# Minibinder variants against a bacterial ABM domain-containing protein

The target is an ABM domain-containing protein from bacteria.

Target sequence: MFARIVSMQLKPNKSSDFHQLFEKKLLPVLRKQKGFKDEMLFEVAGGPEVMAISIWESREHAEDYARDAYPAVLEDIEGMIEKTPAVKTYLLAYSTFHKWRGPAMFPAQSPNMTPAPGVGGG

Starting minibinder sequence: NDPFDDALVTREEILELVRRLKAQEPRVAGDETERQALYAAYYRFRKRLGKRVTIRDMARLARRVARLSSLDGGIAMRLVRALRARRRAAA

Modelled complex:
Amino acid sequence: MFARIVSMQLKPNKSSDFHQLFEKKLLPVLRKQKGFKDEMLFEVAGGPEVMAISIWESREHAEDYARDAYPAVLEDIEGMIEKTPAVKTYLLAYSTFHKWRGPAMFPAQSPNMTPAPGVGGG
Amino acid sequence: NDPFDDALVTREEILELVRRLKAQEPRVAGDETERQALYAAYYRFRKRLGKRVTIRDMARLARRVARLSSLDGGIAMRLVRALRARRRAAA
Repeated sequence: MFARIVSMQLKPNKSSDFHQLFEKKLLPVLRKQKGFKDEMLFEVAGGPEVMAISIWESREHAEDYARDAYPAVLEDIEGMIEKTPAVKTYLLAYSTFHKWRGPAMFPAQSPNMTPAPGVGGG
Repeated sequence: NDPFDDALVTREEILELVRRLKAQEPRVAGDETERQALYAAYYRFRKRLGKRVTIRDMARLARRVARLSSLDGGIAMRLVRALRARRRAAA
């Protein structure tokens, strides 16, 4: 799996507007994307810094989102942020929350488990 | 305020600008943030297909998308300037 990390700083007094847009529009867009697994939104307490982390089944799925859907997302949030968000991608090497496939040389620690619908997003 | 800038841009001219923007992808291949700025430029210019868009509108849009990039945000501005120059030479 791949993580796409988007780091941004909100303009003053935009946190509530951003959270409403995130919940009402941005999450529905993400849920419709092929290979979407999860989305996490992180904030600095009392600060303007926000980090959105999306989890994707593959590098290709994250790239399809980046090319085909994210430009519209960026346009929607542009009035709420101080500058263009920084973007980085990482291989998801380990997660205690998402079913991680791990290296083939290590057997799973328990009988085969598949992600339940509420545990890992698509 | 140049009245020549009130001339409408054709669909083909917008598509040509988008194609030349896409030709910039190799320059940003190693920079995720700049790749996203370039994708944002594609999206914003493609949204103008089928709309009444003047040379002035294209120049305004090119200035806005230039702020998304720290490497070569001027490419869209140069492409719109070239469009304007070709139109003047044909007049």

All structures here are computed rather than measured, so every effect on binding is a prediction.

## Helix 2 and the target strand

The first mutant changes binder threonine 33 to tryptophan and lysine 47 to asparagine; predicted binding is greatly diminished. In the starting design, Thr33 hydrogen-bonds to the backbone of target Val87, and Lys47 forms a salt bridge with target Glu75. The mutant cannot be placed on the target with confidence. Tryptophan lacks the hydroxyl and asparagine lacks the charge, so either edit could be responsible.

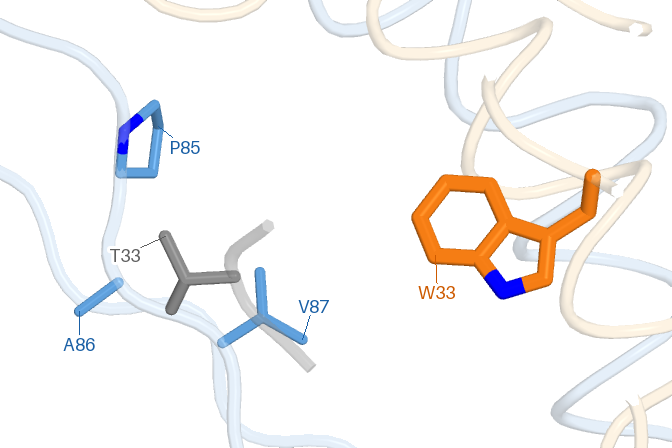
Threonine 33 to tryptophan, overlaid on the earlier pose near target Pro85, Ala86 and Val87, with the old side chain gray, the new one orange and target residues blue. Only one of the repeated predictions is pictured each time, with dashes for its possible hydrogen bonds; the text follows the consensus of the predictions, so the two can differ.

The binder next receives glutamate 32 to tyrosine and leucine 68 to methionine, and the computed outcome is a steep decline in binding. Binder Glu32 lies against target Val87, Lys88 and Thr89 and hydrogen-bonds to Thr89, whereas Leu68, in helix 3, only grazes target Glu78 and Thr84. No reliable binding mode emerges. Because Glu32 makes the more substantial contacts, its replacement is the likelier cause.

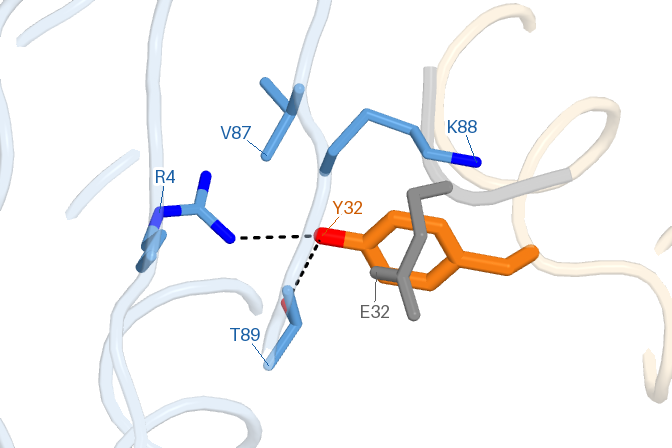
Glutamate 32 to tyrosine, with target Arg4, Val87, Lys88 and Thr89.

For glutamate 32 to valine with lysine 47 to arginine, the prediction is a large loss of affinity. The modelled complex is again too uncertain to interpret. Arginine keeps the positive charge that faces target Glu75, but valine cannot reproduce the side-chain hydrogen bond to target Thr89, which again casts suspicion on position 32.

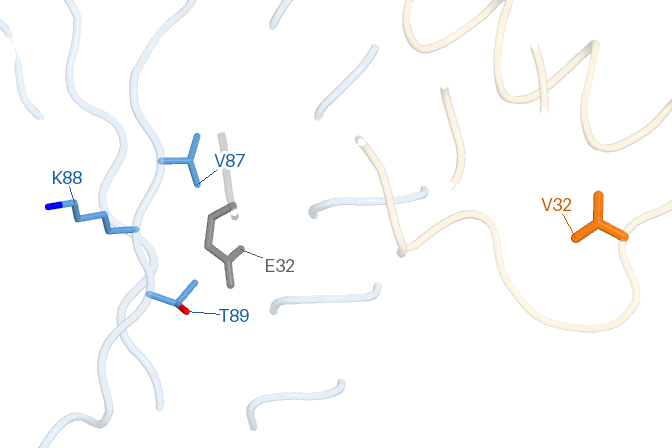
Glutamate 32 to valine, superimposed on the earlier pose beside target Val87, Lys88 and Thr89.

A further mutant pairs glutamate 32 to tyrosine with leucine 68 to serine; modelled binding is much weaker. It too has no dependable placement. Tyr32 has now accompanied both a long nonpolar and a small polar residue at position 68 with the same result, suggesting that the loss follows the removal of glutamate. The starting design remains the current lead.

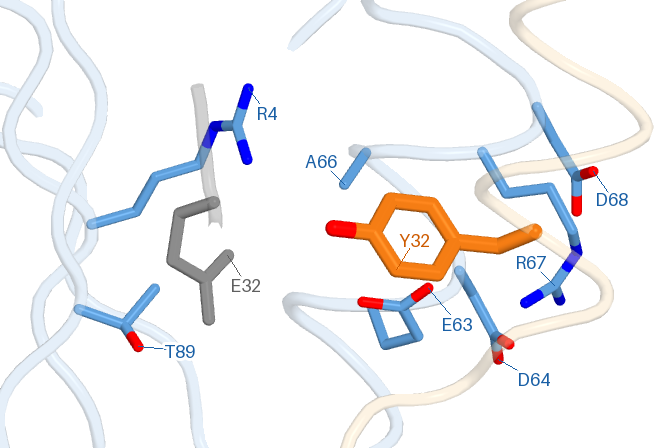
Glutamate 32 to tyrosine, laid onto the earlier pose, with target residues including Arg4, Glu63, Ala66, Arg67 and Thr89.

## Helices 3 and 4

The binder is changed by alanine 66 to glycine and leucine 79 to histidine, and the predicted outcome is improved binding. Neither position, in helix 3 and helix 4 respectively, touches the target consistently before or after. Binder Leu68, however, now settles against target Leu74 and Thr84. A small shift in the helices could account for this, but the contacts do not show which edit matters or why. Both edits are carried into the new current lead.

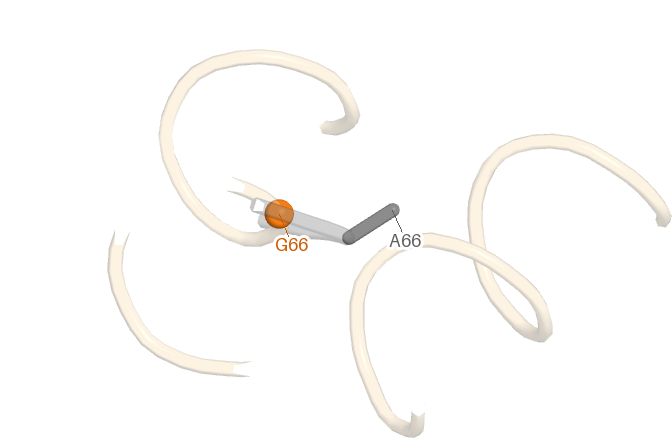
Alanine 66 to glycine in the binder, with no target residue near enough to be drawn.

## The middle of helix 2

For glutamine 36 to aspartate with tyrosine 42 to methionine, a gain of affinity is predicted. Binder Gln36 hydrogen-bonds to target Arg4 and the backbone of target Ala66, and rests against Ala66, Tyr70 and Val87. Asp36 keeps the Tyr70 contact and forms a salt bridge with Arg4. Position 42 has no persistent target contact with either side chain.

Elsewhere, binder Ala40 comes to rest on target Pro71. Binder Glu32 loses its contacts with target Lys88 and the Thr89 backbone, Tyr39 loses a hydrogen bond to target Glu63, and Arg35 approaches the like charge of target Arg4. The new charge pair plausibly outweighs these costs, although an indirect effect of Met42 is not excluded. This mutant becomes the current lead.

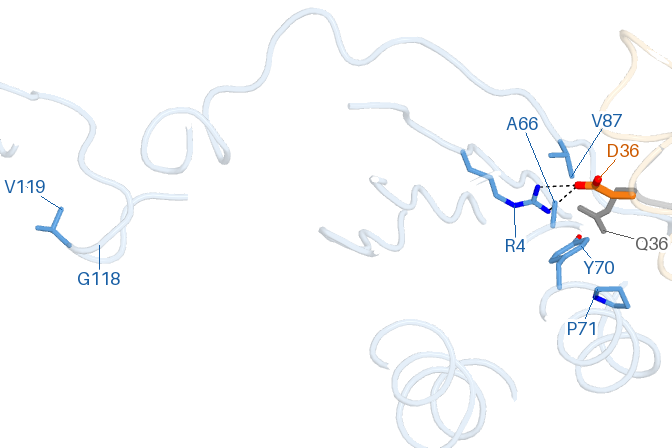
Glutamine 36 to aspartate, with target residues including Arg4, Ala66, Tyr70, Pro71 and Val87.

## Helix 3 and the acidic face of the target

The next mutant changes binder glycine 66 to alanine and leucine 68 to methionine; predicted binding is enhanced. Position 66, restored to its original residue, still has no regular contact with the target. Leu68 lies against target Leu74 and Thr84, while Met68 lies against Glu78, Ile81 and Thr84 and keeps the backbone hydrogen bond to Thr84. Binder Glu32 also regains target Lys88 and the Thr89 backbone.

The flexible methionine may fit this partly nonpolar patch well, and alanine generally stabilizes a helix more than glycine does. Their contributions cannot be separated, and both are kept in the current lead.

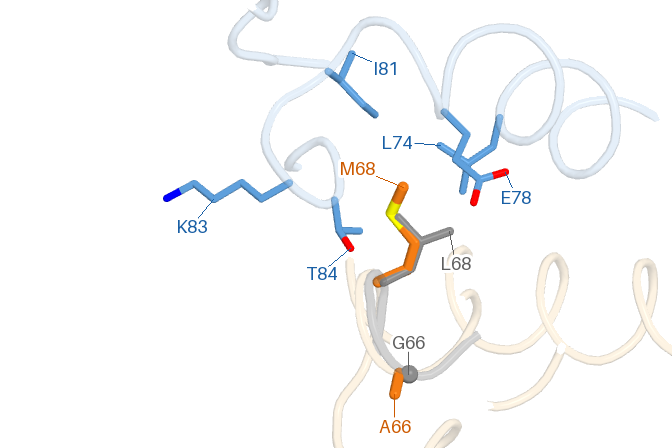
Leucine 68 to methionine and glycine 66 to alanine, with target Leu74, Glu78, Ile81, Lys83 and Thr84.

The binder is then given arginine 44 to histidine and arginine 64 to histidine, and the expected outcome is a decline in binding. Both arginines form salt bridges with target Glu78. His44 instead leans on Glu75, and His64 offers Glu78 only a hydrogen bond. Binder Tyr43 gains a hydrogen bond to target Glu75, but Ala40 leaves target Pro71 and Met68 leaves Glu78 and Ile81. Histidine is shorter and mostly uncharged at neutral pH, so the double edit probably leaves this acidic patch poorly compensated. The current lead is unchanged.

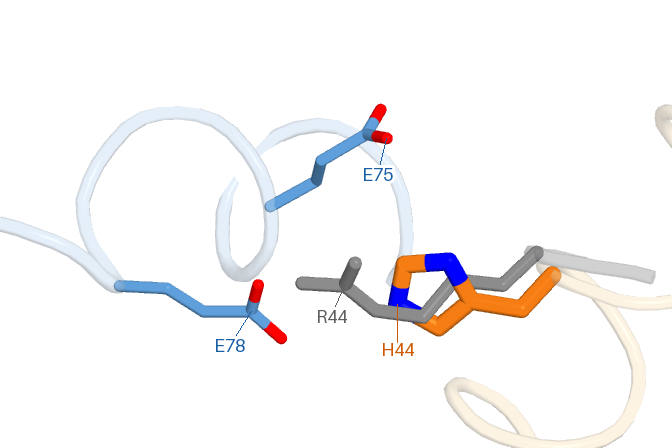
Arginine 44 to histidine, with target Glu75 and Glu78.

## The strand and adjoining loop

For glutamate 32 to aspartate with binder arginine 67 to serine, a large loss of affinity is computed. Asp32 still hydrogen-bonds to target Thr89 and touches Val87 and Lys88, but no longer nestles against Thr89. Position 67 merely brushes target Thr84 in either form, and binder Met68 loses target Ile81. Glutamate's extra length may matter, but these modest contact changes do not fully explain so large a drop.

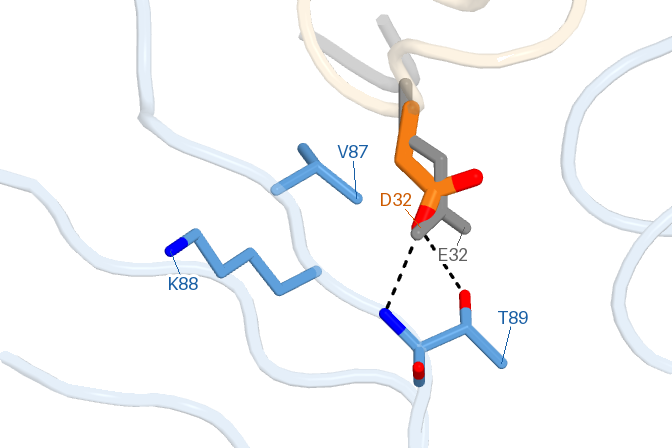
Glutamate 32 to aspartate, with target Val87, Lys88 and Thr89.

Another mutant combines glutamate 32 to asparagine and threonine 33 to leucine; predicted binding is sharply diminished. Asn32 retains only the contact with target Val87 and loses all hydrogen bonding to Thr89. Thr33 sits against target Ala86 and bonds to the Val87 backbone, whereas Leu33 just skims Thr84 and Pro85. Binder Met68 trades target Glu78 for Leu74, and Tyr39 and Ala40 lose target Ala66 and Pro71, respectively. Loss of the polar attachment to the strand appears to loosen helix 2 further along its length.

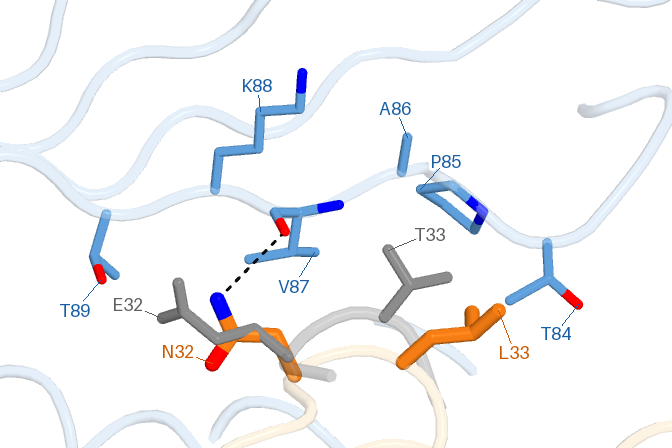
Glutamate 32 to asparagine and threonine 33 to leucine, beside the target segment from Thr84 to Thr89.

## Charged and nonpolar contacts along helices 2 and 3

The binder is altered by aspartate 36 to glutamate and tyrosine 39 to arginine, and the modelled outcome is a severe decline in binding. Glu36 preserves the salt bridge with target Arg4 and the Tyr70 contact, and also reaches Val87. Tyr39 covers target Ala66 and Arg67; Arg39 keeps only Arg67 and adds a salt bridge with Glu63. Binder Arg35 moves away from target Arg4, while Met68 loses its backbone hydrogen bond to target Thr84.

The electrostatic changes look largely favorable and do not explain the result. The missing aromatic ring, or a longer acid displacing the helix, may be the cause.

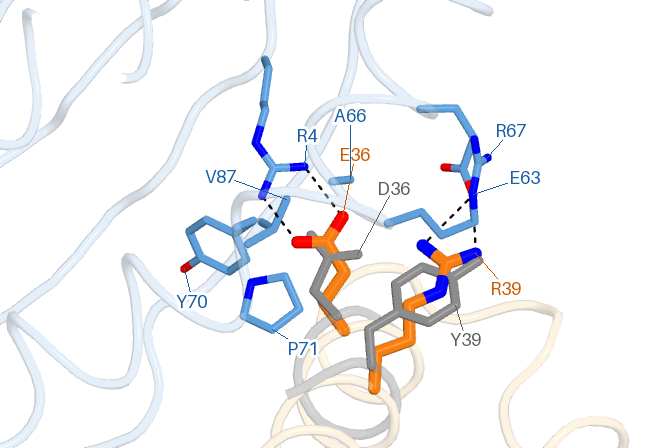
Aspartate 36 to glutamate and tyrosine 39 to arginine, with target residues including Arg4, Glu63, Ala66, Arg67 and Tyr70.

For arginine 44 to methionine with methionine 68 to leucine, the prediction is essentially no change in affinity. Met44 gives up the salt bridge with target Glu78 and lies along Glu75. Leu68 contacts target Leu74 in place of Glu78, Ile81 and Thr84, while keeping the backbone hydrogen bond to Thr84. Binder Ala40 gains target Leu74, and Arg64 gains a salt bridge with target Glu75.

Neither Arg44 nor Met68 is therefore indispensable in the model, perhaps because Arg64 remains and new contacts compensate. With no clear gain, the current lead is retained.

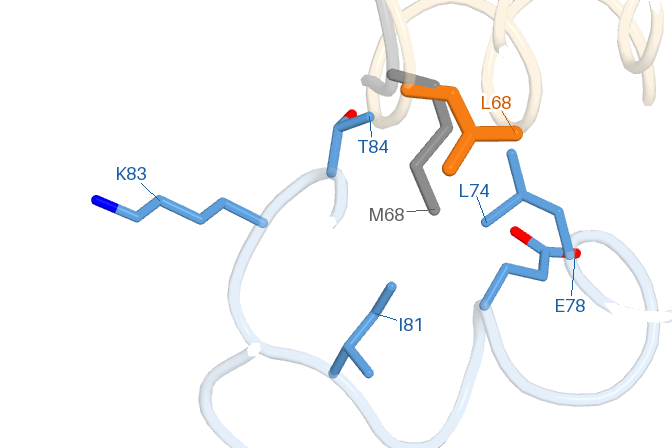
Methionine 68 to leucine, with target Leu74, Glu78, Ile81, Lys83 and Thr84.

The following mutant carries glutamate 32 to arginine and binder arginine 67 to tyrosine; computed binding is greatly diminished. Arg32 touches target Val87 and Thr89 and pairs with Glu63, but it loses the Lys88 contact and the hydrogen bonding to Thr89, and it sits near the positive charge of target Arg59. Tyr67 moves from the edge of target Thr84 to Glu82, where it makes contact and bonds to the backbone. The new interactions apparently cannot replace those of glutamate at the strand.

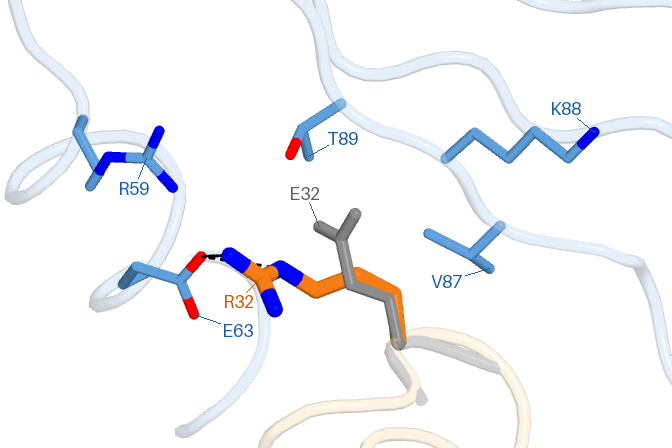
Glutamate 32 to arginine, with target Arg59, Glu63, Val87, Lys88 and Thr89.

The binder receives arginine 44 to tyrosine and serine 69 to glutamate, and the predicted outcome is a steep decline in binding. Tyr44 rests on target Glu75 and replaces the Glu78 salt bridge with a hydrogen bond. Loop residue Ser69 lightly touches target Thr84, whereas Glu69 makes no lasting contact. Neighboring Met68 loses target Glu78, Ile81 and its backbone hydrogen bond to Thr84.

Since methionine is tolerated at position 44, loss of that charge alone is an unlikely explanation. The bulky ring or the added negative charge may instead dislodge the end of helix 3.

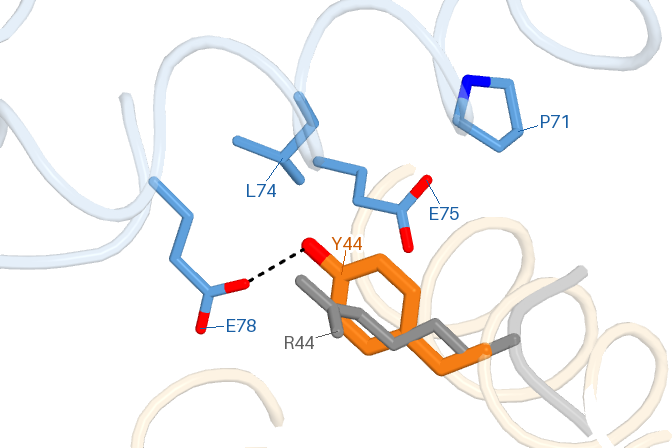
Arginine 44 to tyrosine, with target Pro71, Leu74, Glu75 and Glu78.

## Helix 2 across the strand and target helices

For threonine 33 to methionine with lysine 47 to arginine, a large loss of affinity is expected. Met33 keeps the contact with target Ala86 but not the hydrogen bond to the Val87 backbone. Arg47 maintains the salt bridge with target Glu75 and also lies against it. Binder Arg35 gains a salt bridge with target Glu63 and Met68 gains Leu74, but Glu32, Tyr39 and Ala40 lose target Val87, Ala66 and Pro71, respectively. As the charge pair at position 47 survives, replacing threonine is the more probable cause.

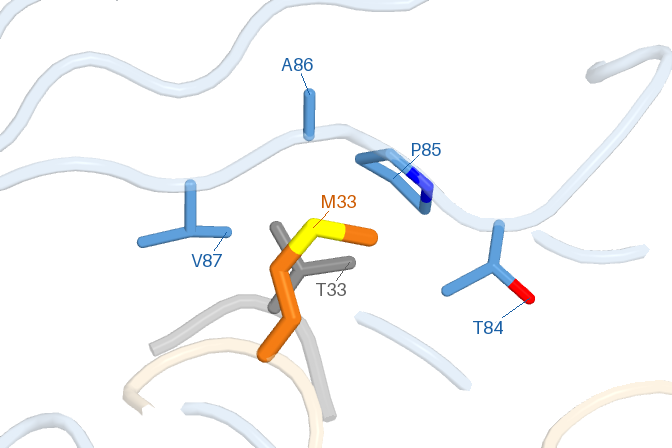
Threonine 33 to methionine, with target Thr84, Pro85, Ala86 and Val87.

A mutant with threonine 33 to phenylalanine and tyrosine 39 to glutamine shows greatly diminished predicted binding. It yields no trustworthy complex. Phenylalanine has no hydroxyl to offer the backbone of target Val87, and glutamine has no ring to lay over target Ala66 and Arg67. Either change could matter, and the current lead stands.

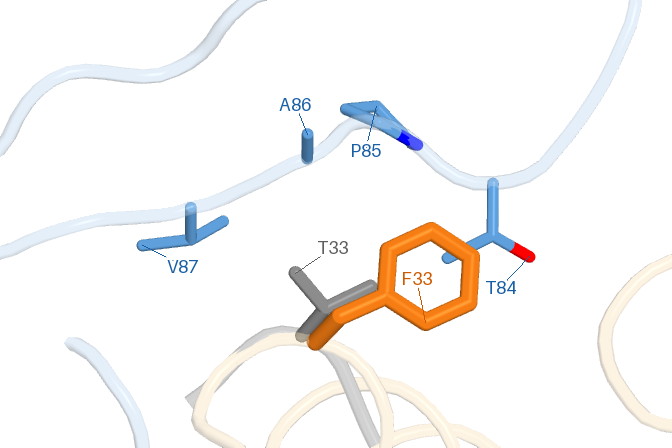
Threonine 33 to phenylalanine, with target Thr84, Pro85, Ala86 and Val87.

## The resulting design

The best design overall is the one produced by glycine 66 to alanine and leucine 68 to methionine. Relative to the start, it carries glutamine 36 to aspartate, tyrosine 42 to methionine, leucine 68 to methionine and leucine 79 to histidine. Its predicted binding is far better, and its interface is modelled with confidence.

Final sequence: NDPFDDALVTREEILELVRRLKAQEPRVAGDETERDALYAAMYRFRKRLGKRVTIRDMARLARRVARMSSLDGGIAMRHVRALRARRRAAA

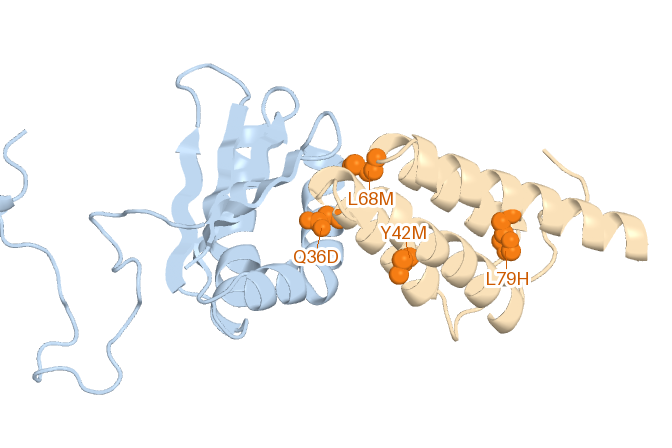
The whole final complex, with the target pale blue, the binder pale orange and side chains that differ from the start as orange spheres.

## What the target favors

The predictions favor a precise polar fit to the target strand, with binder Glu32 bonding to Thr89 and the small, hydroxyl-bearing Thr33 bonding to the Val87 backbone. Every mutant that replaces either has far weaker predicted binding, although each carries two edits. Further along helix 2, the models favor a short acid at position 36 facing target Arg4 and an aromatic ring at 39 over target Ala66 and Arg67. Binder Ala40 and the untested Tyr43 cover target Pro71, with Tyr43 extending to Ala72 and Glu75.

The acidic patch of target Glu75 and Glu78 is met by long, positive side chains at binder positions 44, 47 and 64, though methionine can serve at 44 while Arg64 remains. Position 68 suits a nonpolar residue, methionine or leucine, with its backbone bonded to target Thr84.

The predictions argue against larger nonpolar residues at 33, against replacing Glu32 even with aspartate, and against removing both arginines that face target Glu78. They also discourage edits that pull position 68 off the target loop, and accepting a new salt bridge at the expense of the strand hydrogen bonds or the aromatic contact at 39.